Designing a Minibinder for a Bacterial HxlR-Type Protein

A phenylalanine on one of the target's helices sits at the centre of this site, within reach of two helices of the binder. Around it lie other nonpolar side chains and a rim of charged ones. The target is a bacterial HTH hxlR-type domain-containing protein, and the binder has 64 residues. All structures and binding effects described here are computed, and none has been measured in a laboratory.

Target sequence: MSKPTSKNWNGCAFRYAATVLGDAWMLLILRDLMFRKARHFGDFVAAGEGISTNILTDRLARLEAEGVIHRAPDPDNRVRVIYSLTEKGRALAPVLLAMIDWSASWDPATEVPQDFIAGYRDQPELFGRALVRSLQGTQRQPD

Starting binder: MSKKLKKLFKKLYKKLKKYKKKGDDDSEEEQEKVVQAFFIVYDYYTQGNLDEDKFEKEVEKILQ

Backbone model:
């Protein structure tokens, strides 16, 4: 049985990245946080990938344990929590943008608007910075 | 992808190229706003956007 862990592995950059990006559900949660404005548990369930609540709970906990996301009480609805990317999590934005580009380049069935990807390819660092700033600006924090 | 959505993506790309050509500090701030609009339109696109007029107005508001 595979046992993905949050422990650092032997200093290999790819092994570490795989603890976050190598699980399909954790990657899709990151997509939802970055590109779909997901922030509540129900938003991830509703994303249409068919994730079970048990799996979603486990994957969110793994992302939190790795310091990629954090959760806080929703200031507008105290019975809910808000999941958001940490600074470490937001730093993955350029990586996920590069994944979009790679998929659009190699898979003819990948649906990415041509003007969006052309804009990204012209100025990838600008897109990375703007995405990070957008993610910082959408989080509501308790005072 | 709808005709209106294609036009909106194209409009954003043209604005981005325009500000890239200018290359000054003021254009850099405007470029960031255009890219933020790109992400909003992409969000609606990935969710199977059903209200193209509403989000087109939302994008125009950001670009003011």
């Amino acid at each position: 049985m595979s046992k993905p862990t949050s422990k650092n592995w032997n200093g290999c950059a790819f092994r570490y990245a795989a603890t976050v990006l190598g699980d399909a559900w954790m990657l899709l949660i990151l997509r939802d946080l970055m590109f779909r404005k997901a922030r509540h548990f129900g938003d991830f369930v509703a994303a249409g990938e068919g994730i079970s609540t048990n799996i979603l709970t486990d994957r969110l906990a793994r992302l939190e344990a790795e310091g990629v996301i954090h959760r806080a009480p929703d200031p507008d609805n105290r019975v809910r929590v808000i999941y958001s990317l940490t600074e470490k999590g937001r730093a993955l934005a350029p990586v996920l943008l590069a994944m979009i580009d790679w998929s659009a380049s190699w898979d003819p069935a990948t649906e990415v608007p041509q003007d969006f990807i052309a804009g990204y390819r012209d100025q990838p660092e600008l897109f990375g910075r703007a995405l990070v700033r957008s993610l910082q600006g959408t989080q509501r924090q308790p005072d | 992808m709808s005709k209106k959505l294609k036009k909106l993506f194209k409009k954003l790309y043209k604005k981005l190229k325009k500000y890239k050509k200018k290359g000054d500090d003021d254009s850099e701030e405007e470029q960031e706003k255009v890219v933020q609009a790109f992400f909003i339109v992409y969000d609606y696109y990935t969710q199977g956007n059903l209200d193209e007029d509403k989000f087109e107005k939302e994008v125009e508001k950001i670009l003011q």

That phenylalanine is the target's Phe116. The binder's second helix lays Val35, Phe38, Phe39 and Tyr42 across the surrounding nonpolar patch, while its first helix contributes Phe9 and Tyr13. Each variant is made from, and compared with, the working design, meaning the best sequence up to that point.

1. With Tyr13→Val + Phe39→Tyr in place, the binder is predicted to bind worse. Tyr13 lies against the target's Asp115, Ala118 and Gly119 and hydrogen-bonds to Asp122, whereas the short valine reaches only Asp115. Tyr39 keeps the phenylalanine's nonpolar contacts and adds a hydrogen bond to the backbone of target Phe127. Lost coverage at 13 could be responsible, as could a hydroxyl in greasy surroundings at 39.

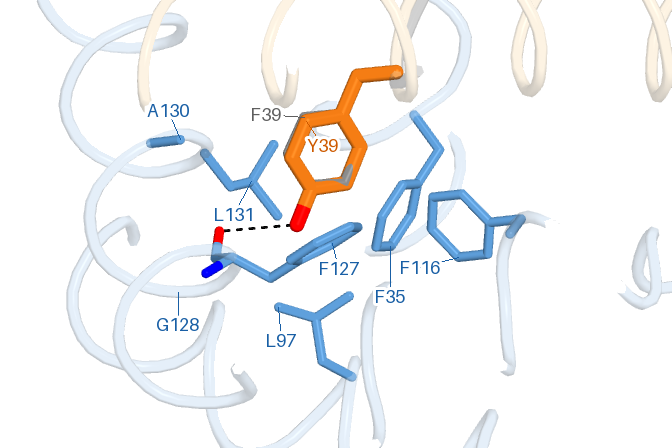
Phe39→Tyr amid target Phe35, Leu97, Phe116, Phe127 and Leu131, with the old side chain gray, the new one orange and the target's residues blue. Throughout, dashed lines are the polar contacts of just the one model drawn; the text goes by what most predictions agree on, which may be fewer bonds.

2. Glu32→Pro + Phe39→Gln likely makes a far poorer binder in the model. No reliable bound arrangement emerges, so only the original contacts can guide us. Glu32 forms a salt bridge with target Arg133, and Phe39 sits among the target's Phe35, Leu97, Phe116, Phe127, Ala130 and Leu131. Proline tends to disrupt a helix and an amide is costly to bury, so either mutation may be at fault.

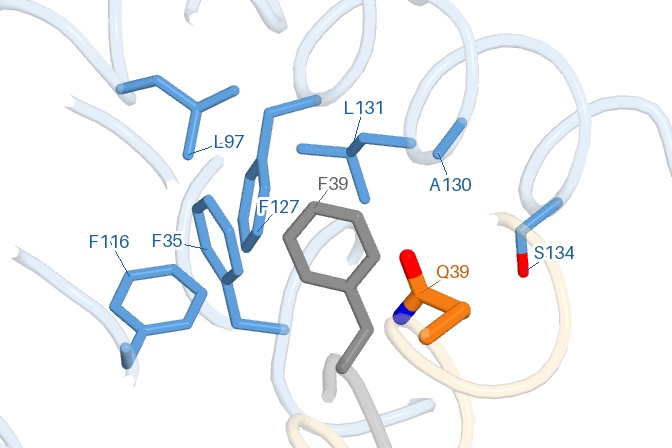
Phe39→Gln, with target residues including Phe35, Phe116, Phe127 and Leu131.

3. The sequence containing Tyr13→Asn is predicted to bind more loosely. Asparagine hydrogen-bonds to the backbone of target Asp115, but gives up the ring's packing and its bond to Asp122. Since this mutation comes alone, the loss belongs to position 13. The target's small Ala118 and Gly119 probably leave a flat surface that a broad ring covers better.

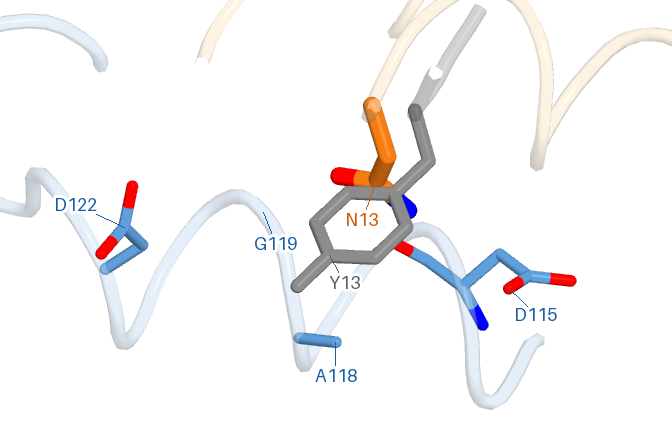
Tyr13→Asn beside target Asp115, Ala118, Gly119 and Asp122.

4. After Phe38→Glu + Thr46→Val, the predicted affinity is lower. Phe38 rests on the target's Asp115, Phe116 and Phe127, while glutamate only grazes the two rings. Val46 loses the backbone hydrogen bond that Thr46 makes with target Arg36, and the binder's Met1 and Phe9 also lose contacts. A carboxylate facing aromatic rings and an aspartate is a likely problem, though this pair cannot isolate it.

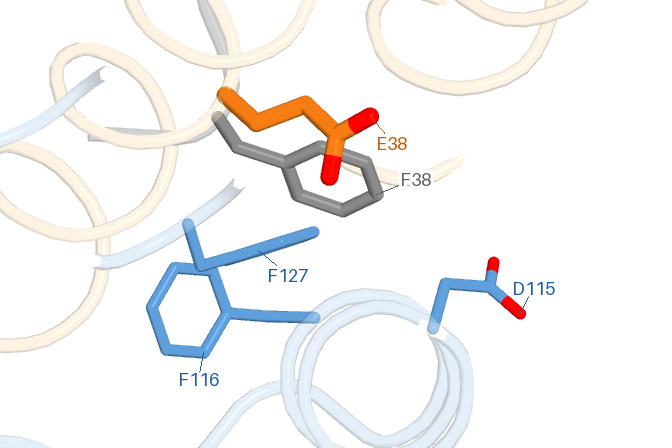
Phe38→Glu near target Asp115, Phe116 and Phe127.

5. With Lys4→Gln in place, the binder is expected to bind about the same. Neither side chain, early in the first helix, makes a lasting contact with the target, which presumably explains why the charge matters little. The starting sequence remains the working design.

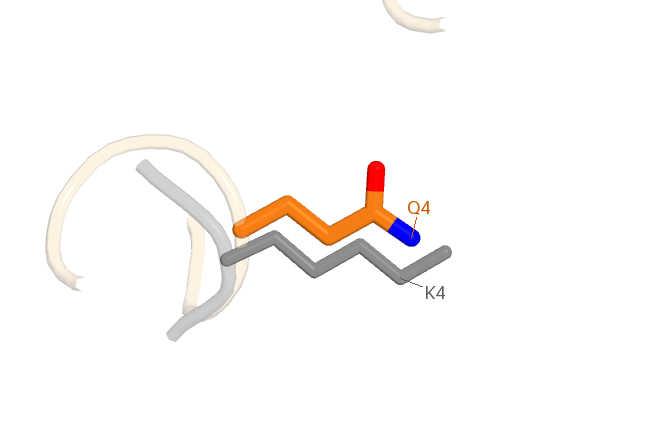
Lys4→Gln, with no target residue near enough to be drawn.

6. Lys10→Arg + Tyr13→Glu gives what is predicted to be a much poorer binder. The complex cannot be modelled with confidence. In the working design, Lys10 has a backbone hydrogen bond with target Asp115, and Tyr13 stretches from Asp115 to Asp122. Arginine preserves the positive charge, but glutamate replaces a ring with an acid between two acids. Repulsion is a reasonable, unproven explanation.

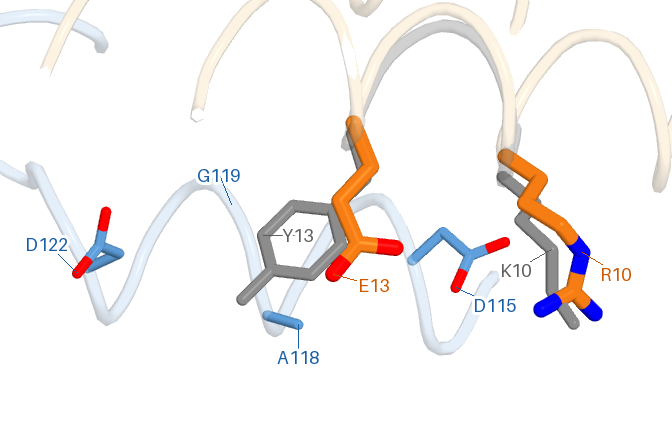
Lys10→Arg + Tyr13→Glu, with target Asp115, Ala118, Gly119 and Asp122.

7. The sequence containing Gln31→Phe + Ile40→Met is computed to bind far more loosely. Its placement on the target is uncertain. On the second helix, Gln31 originally hydrogen-bonds to target Gln123 and leans on Leu126, while Ile40 only brushes Lys37. A rigid ring may fit poorly at 31, but the methionine's part is unknown.

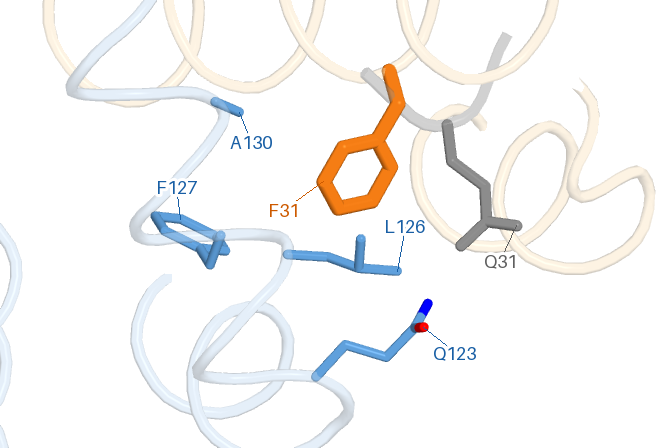
Gln31→Phe near target Gln123, Leu126, Phe127 and Ala130.

8. After Gln31→Ile + Tyr45→Arg, the modelled affinity drops. Isoleucine keeps the contact with target Leu126 but loses Gln123. Tyr45 packs against Glu111 and Pro113 in a target loop and hydrogen-bonds to the Glu111 backbone, whereas arginine retains only Pro113. Notice that no salt bridge with Glu111 appears: placing opposite charges nearby does not guarantee that they pair.

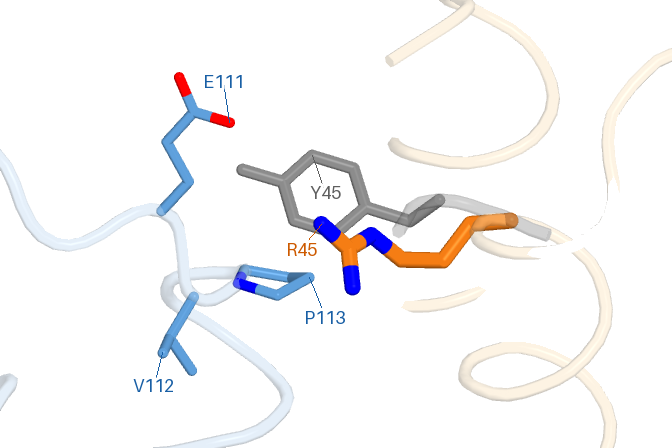
Tyr45→Arg beside target Glu111, Val112 and Pro113.

9. With Val35→Phe + Tyr45→Val in place, predicted binding is much worse. No trustworthy model of the complex results. The binder's Val35 nestles against the target's Leu126, Phe127 and Ala130, where phenylalanine may be too bulky. At 45, valine may be too short to cover the loop, so there are two possible causes.

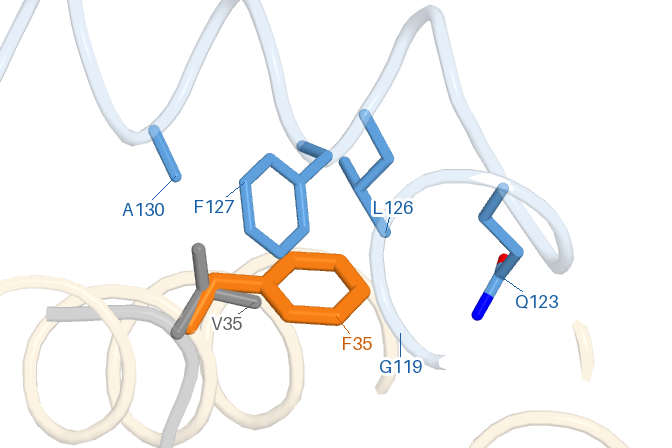
Val35→Phe, with target residues including Leu126, Phe127 and Ala130.

10. Tyr45→Phe likely makes a better binder, according to the prediction. Removing the hydroxyl removes the hydrogen bond to the backbone of target Glu111, yet the ring still packs on Glu111 and Pro113. The binder's Glu32 also gains a salt bridge with target Arg129. The ring seems to be the useful part, perhaps because the hydrogen bond does little more than replace one with water. This variant becomes the working design.

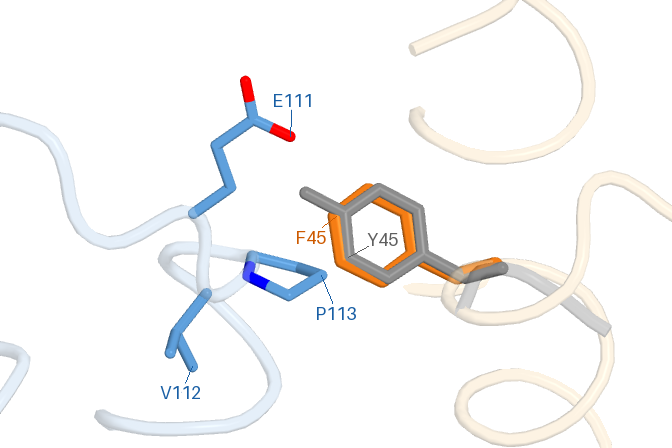
Tyr45→Phe next to target Glu111, Val112 and Pro113.

11. The sequence containing Phe9→Leu + Glu28→Phe is expected to bind less tightly. Phe9 touches the target's Pro113 and Phe116, and leucine keeps only Pro113. At 28, the salt bridge to target Arg129 disappears, and the new ring finds no steady partner. Each mutation gives up a contact, so neither can be singled out.

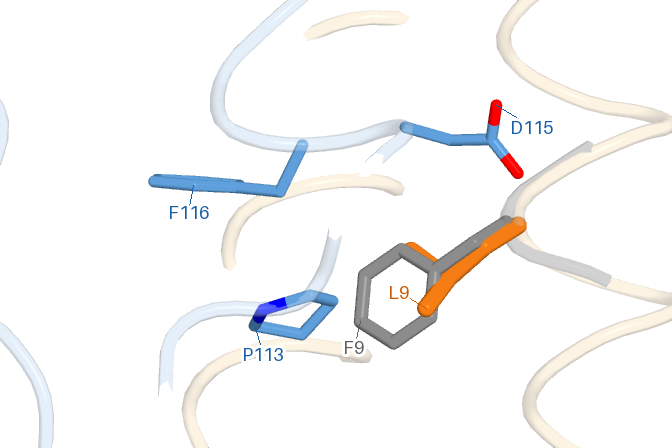
Phe9→Leu beside target Pro113, Asp115 and Phe116.

12. After Lys6→Asn + Phe9→Leu, the computed affinity is lower. Position 6 only skims target Asp115 with either side chain. Leu9 touches Pro113 and Asp115 but again misses Phe116. Leucine is common to this variant and the previous one, which casts suspicion on it, although losing a positive charge near Asp115 could also matter.

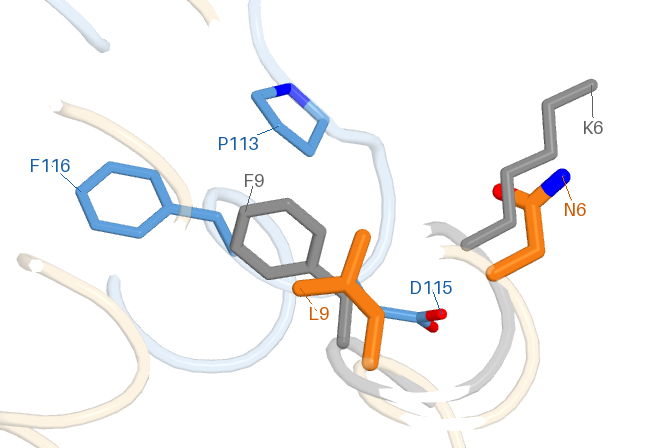
Lys6→Asn + Phe9→Leu, with target Pro113, Asp115 and Phe116.

13. With Gln31→Met + Thr46→Met in place, the binder is predicted to bind better. Met31 gives up the hydrogen bond to target Gln123 but packs on both Gln123 and Leu126. Thr46 has only a glancing contact with target Arg36 in the working design, whereas Met46 packs on the target's Arg31, Phe35 and Arg36 and makes a backbone hydrogen bond with Arg36. Long, flexible side chains plausibly suit these edges, where even arginine offers a nonpolar stem. The credit cannot be divided, and both mutations are carried forward.

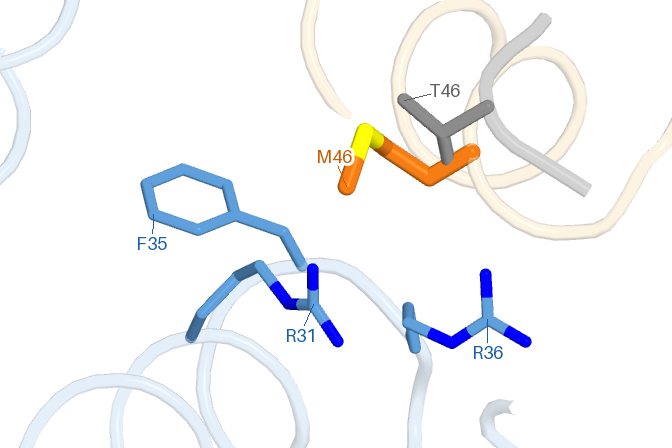
Thr46→Met with target Arg31, Phe35 and Arg36.

14. Val34→Ile + Asp43→His is modelled as roughly on par with the working design. Position 34 stays clear of the target. Asp43 packs on target Phe35 and Lys37, and histidine keeps Lys37 while hydrogen-bonding to the Phe35 backbone. The acid appears dispensable, but the exchange brings no evident gain and is not kept.

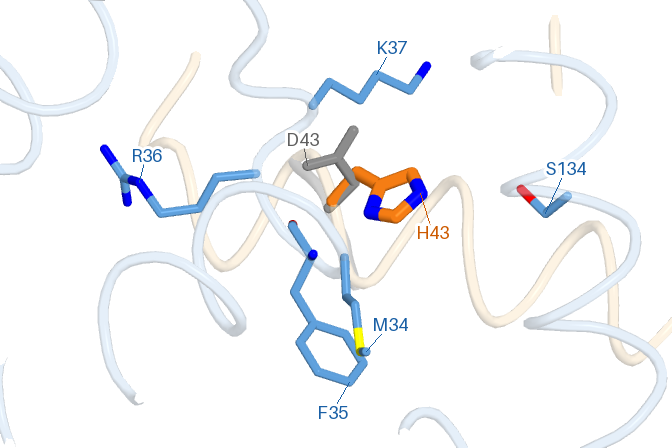
Asp43→His, with target residues including Phe35, Arg36 and Lys37.

15. The sequence containing Met1→Ser + Phe9→Asn is predicted to bind with about the same tightness. Ser1 loses the contact with target Pro113, and Asn9 makes only faint contact with Pro113 and Asp115. Elsewhere in the first helix, Lys10, Leu16 and Lys20 regain contacts, which may compensate. Reaching target Phe116 from position 9 is thus not essential, and the contacts do not clearly explain why the leucine variants fare worse. The working design is unchanged.

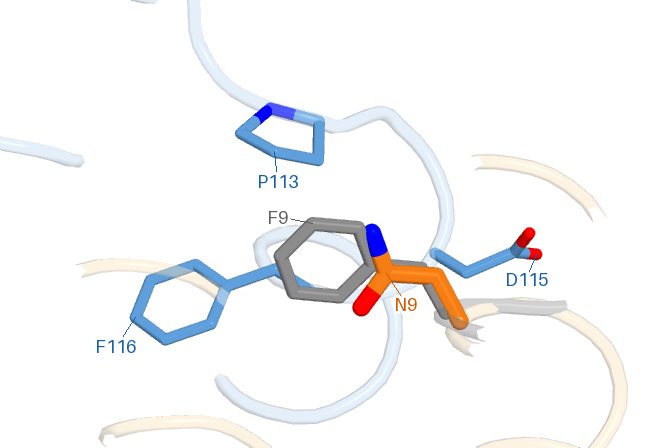
Phe9→Asn near target Pro113, Asp115 and Phe116.

16. After Phe9→Val + Tyr42→Gln, the predicted affinity is far lower. Val9 touches the target's Pro113 and Asp115 but not Phe116. Tyr42 spans the target's Phe35, Ile100, Pro113 and Phe116, of which glutamine keeps only Phe116. Since position 9 can do without its ring, the loss of central packing at 42 is the stronger suspect, though it is never tested alone.

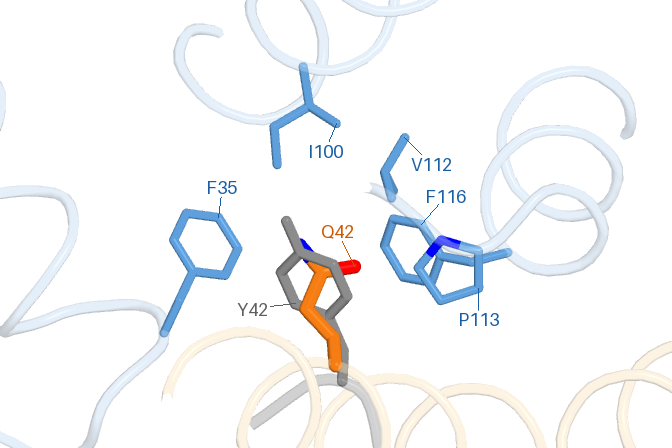
Tyr42→Gln amid target Phe35, Ile100, Val112, Pro113 and Phe116.

17. With Phe39→Leu + Asp43→Ser in place, the binder is expected to bind better. Leucine retains the target's Phe116, Ala130 and Leu131 while letting go of Phe35, Leu97 and Phe127. Serine trades the aspartate's packing for a hydrogen bond to the backbone of target Phe35, and the binder's Tyr13 loses its bond to Asp122. The contacts alone do not explain the gain, especially as histidine at 43 bonds to the same backbone without benefit. Smaller side chains may let the helix settle more comfortably. Both mutations join the working design.

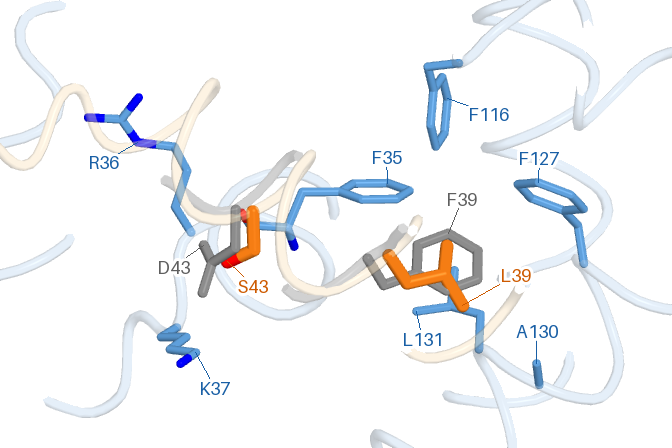
Phe39→Leu + Asp43→Ser, with target residues including Phe35, Lys37, Phe116, Ala130 and Leu131.

18. Phe45→Tyr + Leu50→Pro likely leaves predicted binding about level. Tyrosine restores the hydrogen bond to the backbone of target Glu111 and keeps Pro113, but loses the packing on Glu111. Position 50, in a binder loop, has no stable target contact either way. The hydroxyl again offers no advantage, though with the proline and the intervening mutations it shows no clear penalty. Neither mutation is kept.

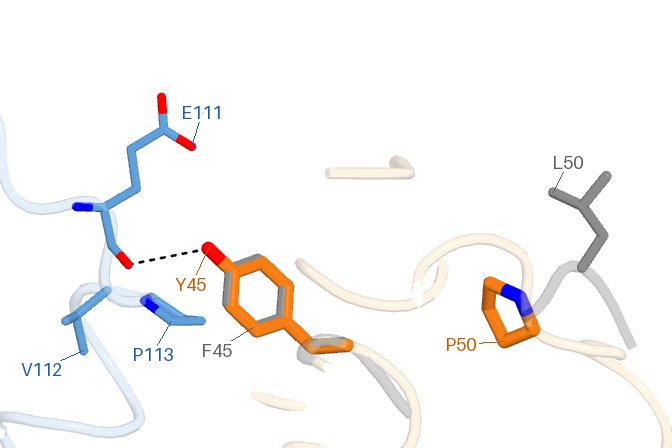
Phe45→Tyr + Leu50→Pro, with target Glu111, Val112 and Pro113.

The best design overall is variant 17, which carries Gln31→Met + Phe39→Leu + Asp43→Ser + Tyr45→Phe + Thr46→Met. It is predicted to bind far better than the starting design, and its interface is modelled with confidence.

Final binder: MSKKLKKLFKKLYKKLKKYKKKGDDDSEEEMEKVVQAFLIVYSYFMQGNLDEDKFEKEVEKILQ

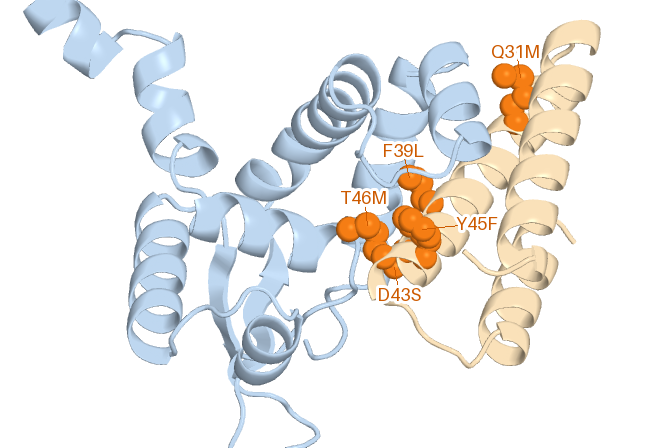
The whole final complex, with the target pale blue, the binder pale orange and the side chains that differ from the start as orange spheres.

What does this target want? The predictions favor a nonpolar face on the binder's second helix, fitted to the patch around target Phe116. That means a compact valine at 35, aromatic rings at 38 and 42, and a nonpolar residue at 39, where leucine paired with serine at 43 does best. Around this core they favor methionines at 31 and 46, phenylalanine at 45 against the target's Glu111 and Pro113, and tyrosine at 13 over its Ala118 and Gly119. The binder's Glu32 keeps its salt bridge to target Arg133 at the rim.

The predictions argue against shortening Tyr13. More tentatively, since these mutations come in pairs, they disfavor leucine at 9, acids at 13 or 38, glutamine at 39 or 42, phenylalanine at 31 or 35, arginine or valine at 45, and proline within the second helix. On this surface, well-fitted nonpolar packing appears to count for more than an added hydrogen bond.